Side-chain replacements in a minibinder against phosphoribosylglycinamide formyltransferase

The target was a bacterial phosphoribosylglycinamide formyltransferase.

Target sequence: MHRKRLVVLASGTGTNLQALLDARDLGGDVVGVLSDRPAALALDRARDRGIPATAVELGADRARWEAELCARVADHAPDLVILAGFMRVLSVGFVHRWPVINVHPSLLPAFPGAHAVEDALAWGVKVAGVTVHFVDELVDNGPVIAQEAVDVLDDDTPATLHARMRRVEHRLLPSVVRAFCADRVDRDGRHVRIRP

Starting binder sequence: MKGLSREEKREVMKEALDPFIMGKKTKEFVEFLLNNEEYAEAFFKEFEKIESGKATDQELEDLFLVLYPKKREHDKKQKKKKNNN

Co-folded model of the target and the binder:
């Protein structure tokens, strides 16, 4: 049995990366962390654990940037690429080369995009949530792997709701990655099952 | 900000920043801010906007992204001092 090789992409603080690094029996190894931002805290979380951390900074030539990103990811020979607060859209070529998963702070298909928490509060929903999904070429569109509901409280602000969602993200994402590393995730088109 | 002790400032900063920094790195970053008055002042400017409802926590995260490179540079200088001793 070979342990799965995990590559994490992150643009910011990387709290979901930290949750993966802190998981004790993930069944796979984070072998590389890459960011589009050289100063991202996520890179330093990787360095603190002795994990290769690489910045591939987006310049004027997006196609050249993505080719370099893809090459740097390929150097790690990953079994899974995990988007953990990664803010760039990836091409068809990238998402067809490796399985890619993302964690999103809504119950998809509701509230896709960068403002999910604020949009949920503005809409007045009573139940929000977190989705972990496979990534295809469209934003927040790929097959759902797992979801967990988060109650919206009468006195929530975007900050308090987002904090509650982060706690769910930090539990749900490692759970999905653990299932993937154990070969318990079965995909049939848009339908995904996690075997017991 | 006004009339807050150093310890009160520390607690406010820790509570506001921990959700997106987490743990030991929050503590380290808070000490960096407390030891740099202009950065502590910048933090409290943004924090007051958030408390008044004029901003979201995105503004604190944006400030963090500006200041974290400065903390990294400070940490490199401290590491060099230890290695030279």
């Amino acid at each position: 049995m070979h342990r799965k090789r995990l590559v994490v992409l992150a643009s910011g603080t990387g709290t979901n990366l930290q949750a993966l690094l802190d998981a004790r029996d993930l069944g796979g190894d984070v072998v590389g962390v890459l960011s589009d931002r050289p100063a991202a805290l996520a890179l330093d979380r990787a360095r603190d654990r002795g994990i290769p951390a690489t910045a591939v900074e987006l310049g004027a030539d997006r196609a050249r940037w993505e080719a370099e990103l893809c090459a740097r990811v390929a150097d790690h020979a990953p079994d899974l690429v995990i988007l953990a607060g990664f803010m760039r859209v990836l091409s068809v070529g990238f998402v067809h080369r490796w399985p890619v998963i993302n964690v999103h702070p809504s119950l998809l298909p509701a509230f896709p995009g960068a403002h999910a928490v604020e949009d949920a509060l503005a809409w007045g929903v009573k139940v929000a949530g977190v989705t972990v999904h496979f990534v295809d070429e469209l934003v927040d569109n790929g097959p759902v792997i797992a979801q967990e509901a988060v109650d919206v409280l009468d006195d929530d602000t975007p900050a308090t709701l987002h904090a509650r969602m982060r706690r769910v993200e930090h539990r749900l994402l490692p759970s999905v990655v653990r299932a993937f590393c154990a070969d318990r995730v079965d995909r049939d088109g848009r339908h995904v099952r996690i075997r017991p | 900000m006004k009339g807050l002790s150093r310890e009160e400032k520390r607690e406010v900063m820790k509570e506001a920043l921990d959700p997106f920094i987490m743990g030991k790195k929050t503590k380290e970053f808070v000490e960096f801010l407390l030891n740099n008055e202009e950065y502590a002042e910048a933090f409290f400017k943004e924090f007051e906007k958030i408390e008044s409802g004029k901003a979201t926590d995105q503004e604190l995260e944006d400030l963090f992204l500006v200041l974290y490179p400065k903390k990294r540079e400070h940490d490199k200088k401290q590491k060099k001092k230890k290695n030279n001793n």

However plausible they seem, all structures and binding effects described here were computed, not measured.

The first mutant, F20H+F64E, was predicted to come out far behind the starting design. Both binder phenylalanines had rested against target T13, and F64 also against target L41. The mutant could not be placed reliably on the target. Polar side chains probably suited this patch poorly, though neither replacement could be blamed alone.

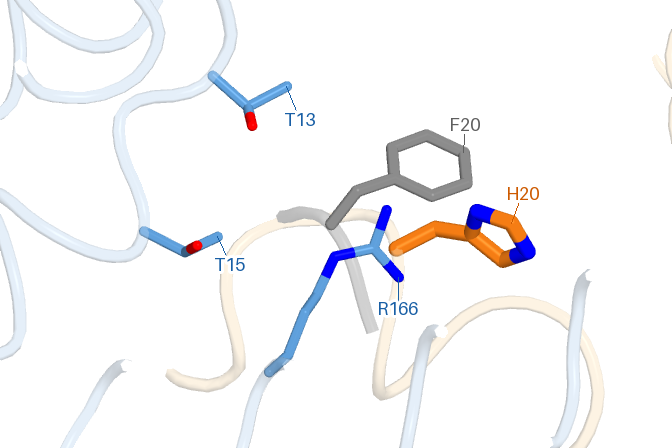
F20H laid onto the earlier pose near target T13, T15 and R166, with the old side chain gray, the new one orange and target residues blue. In every panel, a dashed line is a polar contact in that particular model; the text follows the consensus of the predictions, so the two can differ.

In the model, P19D appeared to leave the binder worse at binding. The proline, in binder helix 1, had only grazed target T15 and R166. An aspartate might have paired with that arginine, but no dependable pose emerged, and the sparse contacts did not explain the loss.

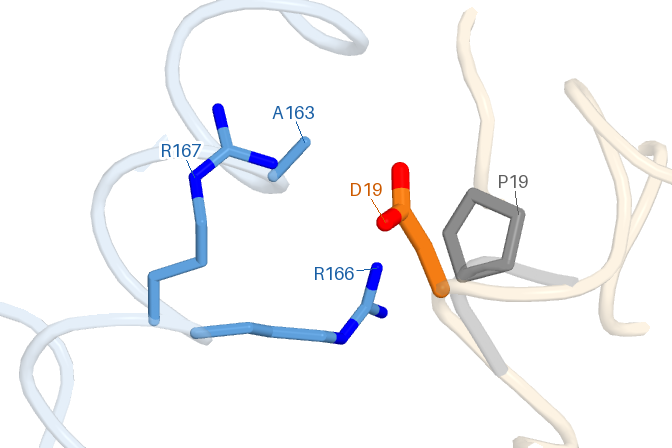
P19D near target A163, R166 and R167.

Against K25F+F64N, the starting design remained the better predicted binder. Binder K25 had lain against target L41 and R45 and formed a salt bridge with target D48. Phenylalanine could not supply that charge, while asparagine offered less nonpolar surface than binder F64. Either might have mattered, as the mutant's placement was uncertain.

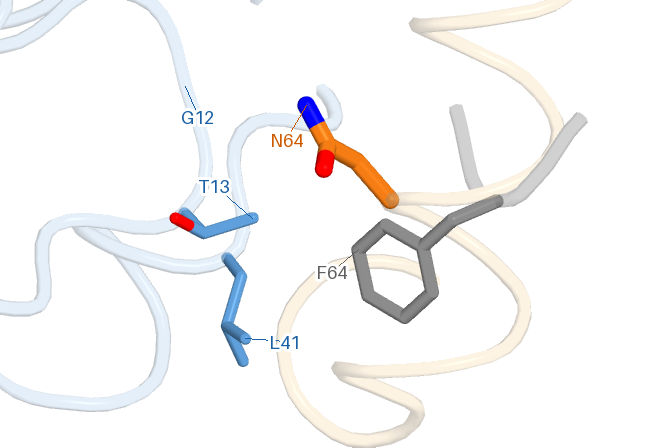
F64N laid onto the earlier pose near target G12, T13 and L41.

The computed outcome for F20Y+E61T+R72W, relative to the start, was a loss. Binder F20 had contacted target T13, binder E61 had just brushed it, and binder R72 had formed a salt bridge with target D44. Giving up that charge pair was a plausible cost, but three replacements and no trustworthy pose left the cause open.

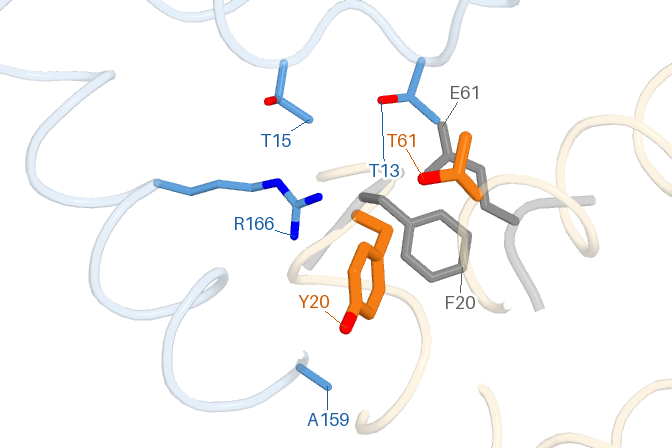
F20Y+E61T near target T13, T15, A159 and R166.

When P19G was introduced, predicted binding declined. The model found no clear way to seat this mutant. Since binder P19 had made so little contact, its rigid ring may have helped by shaping the backbone, a job neither glycine nor aspartate would do.

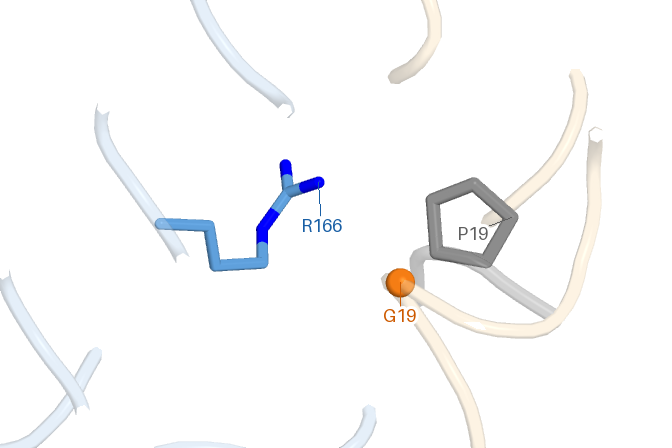
P19G near target R166.

The modelled effect of F20Y+I50V+F64L was to strengthen binding. Binder Y20 kept the backbone hydrogen bond to target T13 and leaned on target R166. Binder V50 reached target A159, whereas I50 had made no lasting contact, and binder L64 let go of target T13 and L41. Meanwhile, binder E61 settled against target T13 and hydrogen-bonded to it, while binder D57 lost target A159 and binder Y68 lost target D44. This suggested a shift in seating that could be credited to no single replacement. All three were carried forward in the current lead.

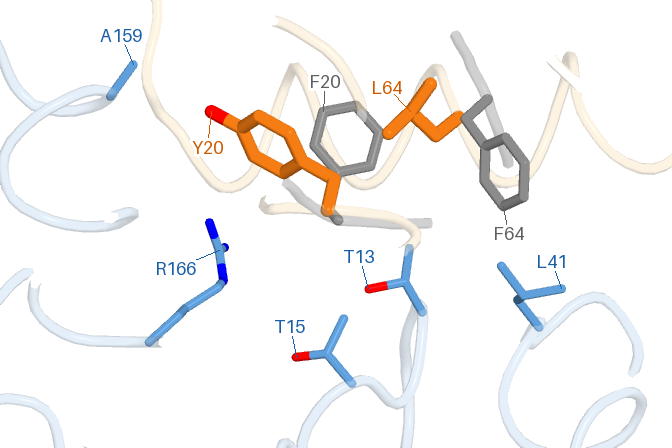
F20Y+F64L near target T13, T15, L41, A159 and R166.

E61L was predicted to fall far behind the current lead. The glutamate, in binder helix 4, had hydrogen-bonded to both the backbone and the side chain of target T13. A leucine side chain could make neither bond, a likely reason that the mutant found no convincing pose.

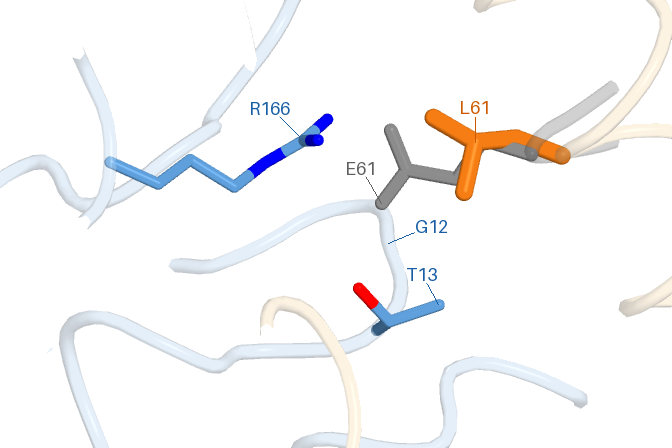
E61L laid onto the earlier pose near target G12, T13 and R166.

In the model, M22I left the binder much worse at binding. From a binder loop, M22 had touched target T15, Q18, A19 and H170, but isoleucine reached only the first two. Binder I21 and K25 also lost contacts with target R45, and binder D57 lost a salt bridge with target R166. The site seemed to need methionine's long, flexible chain.

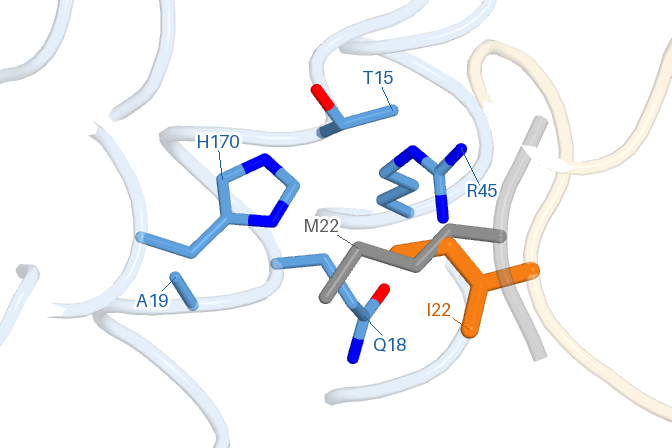
M22I near target T15, Q18, A19, R45 and H170.

Against P19S+D57H+E61Y, the current lead was by far the better predicted binder. In the lead, binder P19 had contacted target A163 and R166, binder D57 had engaged target E118, H162 and R166, and binder E61 had held target T13. The mutant had no reliable pose. Removing two acids near an arginine may have hurt, but the effects could not be separated.

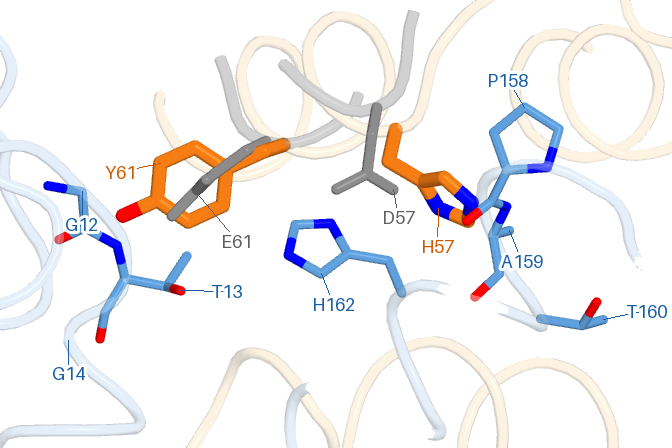
D57H+E61Y laid onto the earlier pose near target T13, P158, A159 and H162.

The computed outcome for E61Q was a large loss. Yet glutamine kept both hydrogen bonds to target T13, and only the contact between binder K25 and target R45 disappeared. The contacts did not explain so large a drop. Since leucine had also fared badly here, the negative charge itself probably mattered, perhaps because target R166 lay nearby.

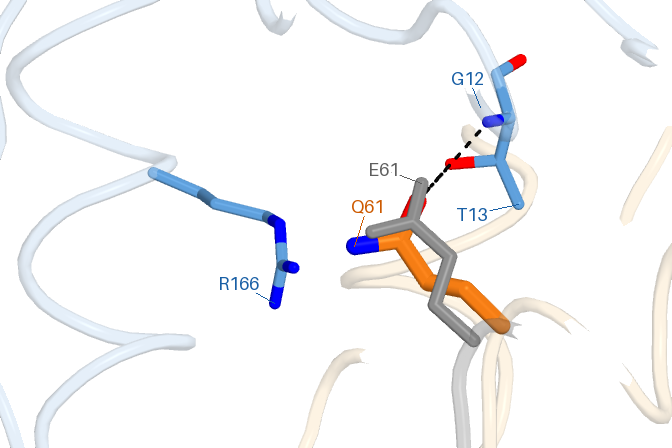
E61Q near target G12, T13 and R166.

When Y20F+K25E+L65F was introduced into the current lead, predicted binding fell sharply. Binder Y20 had leaned on target R166, binder K25 had paired with target D48, and binder L65 had fitted against target G12 and A40. With no credible pose to inspect, likely suspects were repulsion between the new glutamate and target D48, and crowding from a ring at binder position 65.

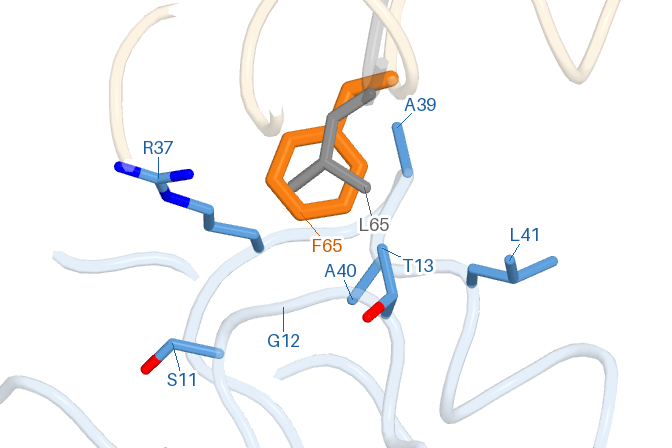
L65F near target G12, T13, R37, A40 and L41.

The modelled effect of Y20A+L65T+R72N was to weaken binding greatly. All three side chains shrank, and the binder's placement became uncertain. The replacements presumably thinned the packing against target R166, G12 and A40, besides removing the charge that had paired with target D44.

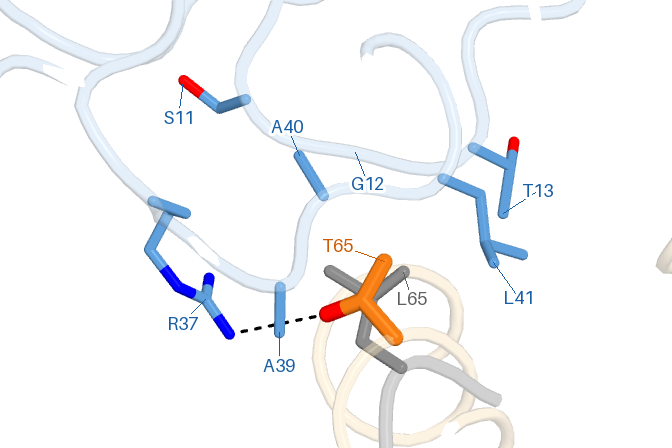
L65T near target G12, T13, R37, A40 and L41.

P19V+E61Q was expected to finish behind the current lead. Binder V19 touched target A163 and R166 but lacked proline's backbone hydrogen bond to the latter, while binder Q61 again held target T13. Binder K25 lost target R45, and binder D57 its hydrogen bond to target H162. The setback was smaller than with E61Q alone, so valine may have compensated in part.

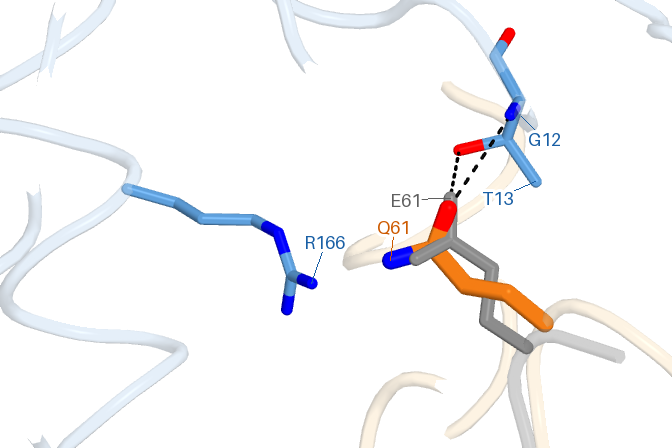
E61Q in the double mutant, near target G12, T13 and R166.

In the model, K25Y appeared to make the binder better at binding. The tyrosine, in binder helix 2, still lay against target L41 and R45, and a hydrogen bond to target D48 replaced the salt bridge. Neighbouring binder K24 took over that bridge, and binder Y68 regained target D44. The benefit plausibly came from adding a broad, rigid ring while keeping a charge partner for target D48. K25Y joined the current lead.

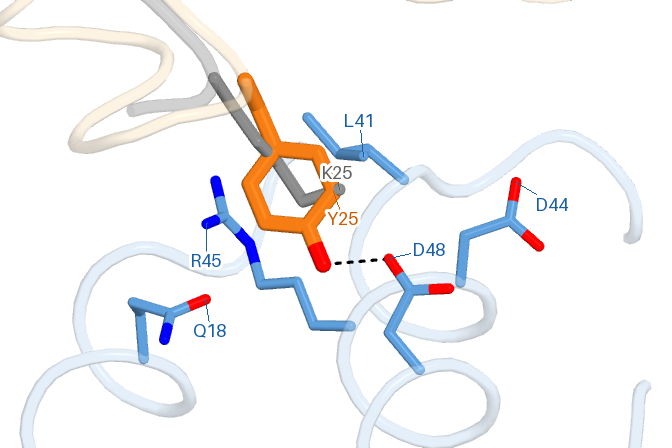
K25Y near target Q18, L41, D44, R45 and D48.

With Y20F+D57L, the current lead was outperformed in predicted binding. Binder D57 had by then contacted only target H162, whereas leucine nestled among target V117, E118, P158 and H162 and made a backbone hydrogen bond to E118. The restored binder F20 kept its bond to target T13 and turned from target R166 to H162. In binder helix 3, F47, V50 and E51 gained contacts with target A159, P158 and T157, respectively.

A larger nonpolar cluster seemed to outweigh what was lost: the bond from binder P19 to target R166, and the contacts of binder I21 and Y25 with target L41. Neither replacement was tried alone, and both were carried forward.

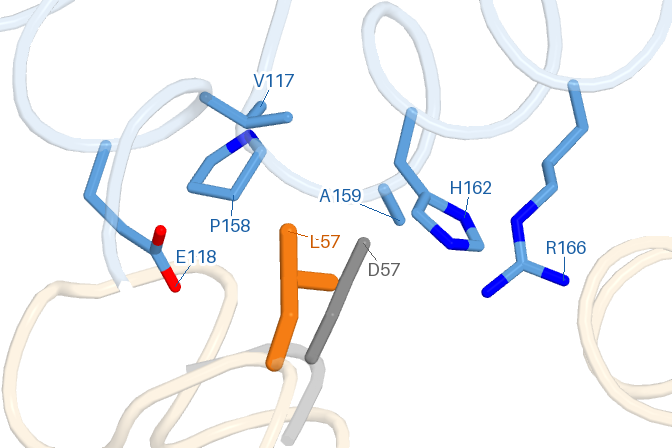
D57L near target V117, E118, P158, A159 and H162.

The computed outcome for P69W, compared with the current lead, was a wash. Binder P69 had skimmed target A39, and tryptophan met it more fully. Binder I21 and Y25 regained target L41, and binder L65 reached target T13. These extra contacts brought no clear benefit, so proline stayed.

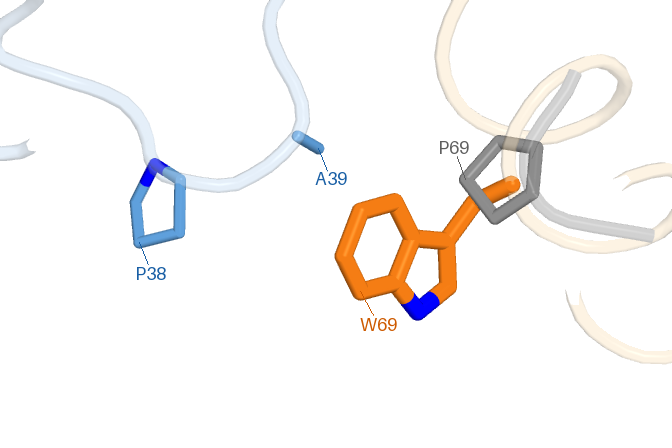
P69W near target P38 and A39.

When P19W was introduced, predicted binding declined steeply. Tryptophan kept the contact with target A163 and added packing and a backbone hydrogen bond to target R166. Binder I21 and Y25 regained target L41, and only binder E51's packing against target A159 was lost. The contacts did not account for the result, although so bulky a ring may have strained the local structure.

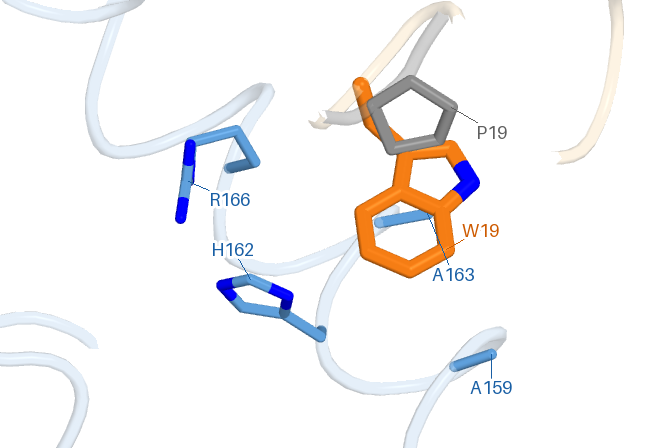
P19W near target A159, H162, A163 and R166.

The best design overall carried K25Y+I50V+D57L+F64L, with binder position 20 back at phenylalanine. It was predicted to bind far better than the start, and its interface was modelled with confidence.

Final binder sequence: MKGLSREEKREVMKEALDPFIMGKYTKEFVEFLLNNEEYAEAFFKEFEKVESGKATLQELEDLLLVLYPKKREHDKKQKKKKNNN

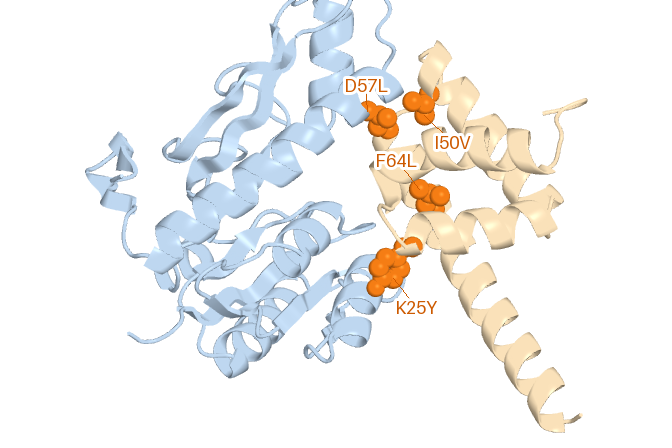
The final complex, with the target pale blue, the binder pale orange and side chains that differ from the start as orange spheres.

The predictions favored a binder that held target T13 through the backbone at position 20 and a glutamate at 61, which in the final model also paired with target R166. They favored methionine at binder 22, reaching target T15, Q18, A19 and H170, and tyrosine at binder 25, against target R45 and D48. Binder F20, V50 and L57 supplied nonpolar surface around target P158 and H162, binder L64 and L65 covered target G12, T13 and A40, and binder R72 paired with target D44, although these positions were varied only in combinations.

The predictions argued against removing the charge at binder 61, putting a shorter, branched chain at 22, or trading the proline at 19 for aspartate, glycine or tryptophan. More tentatively, they disfavored polar residues at binder 64, an acid at 25, and either a ring or a small polar side chain at 65.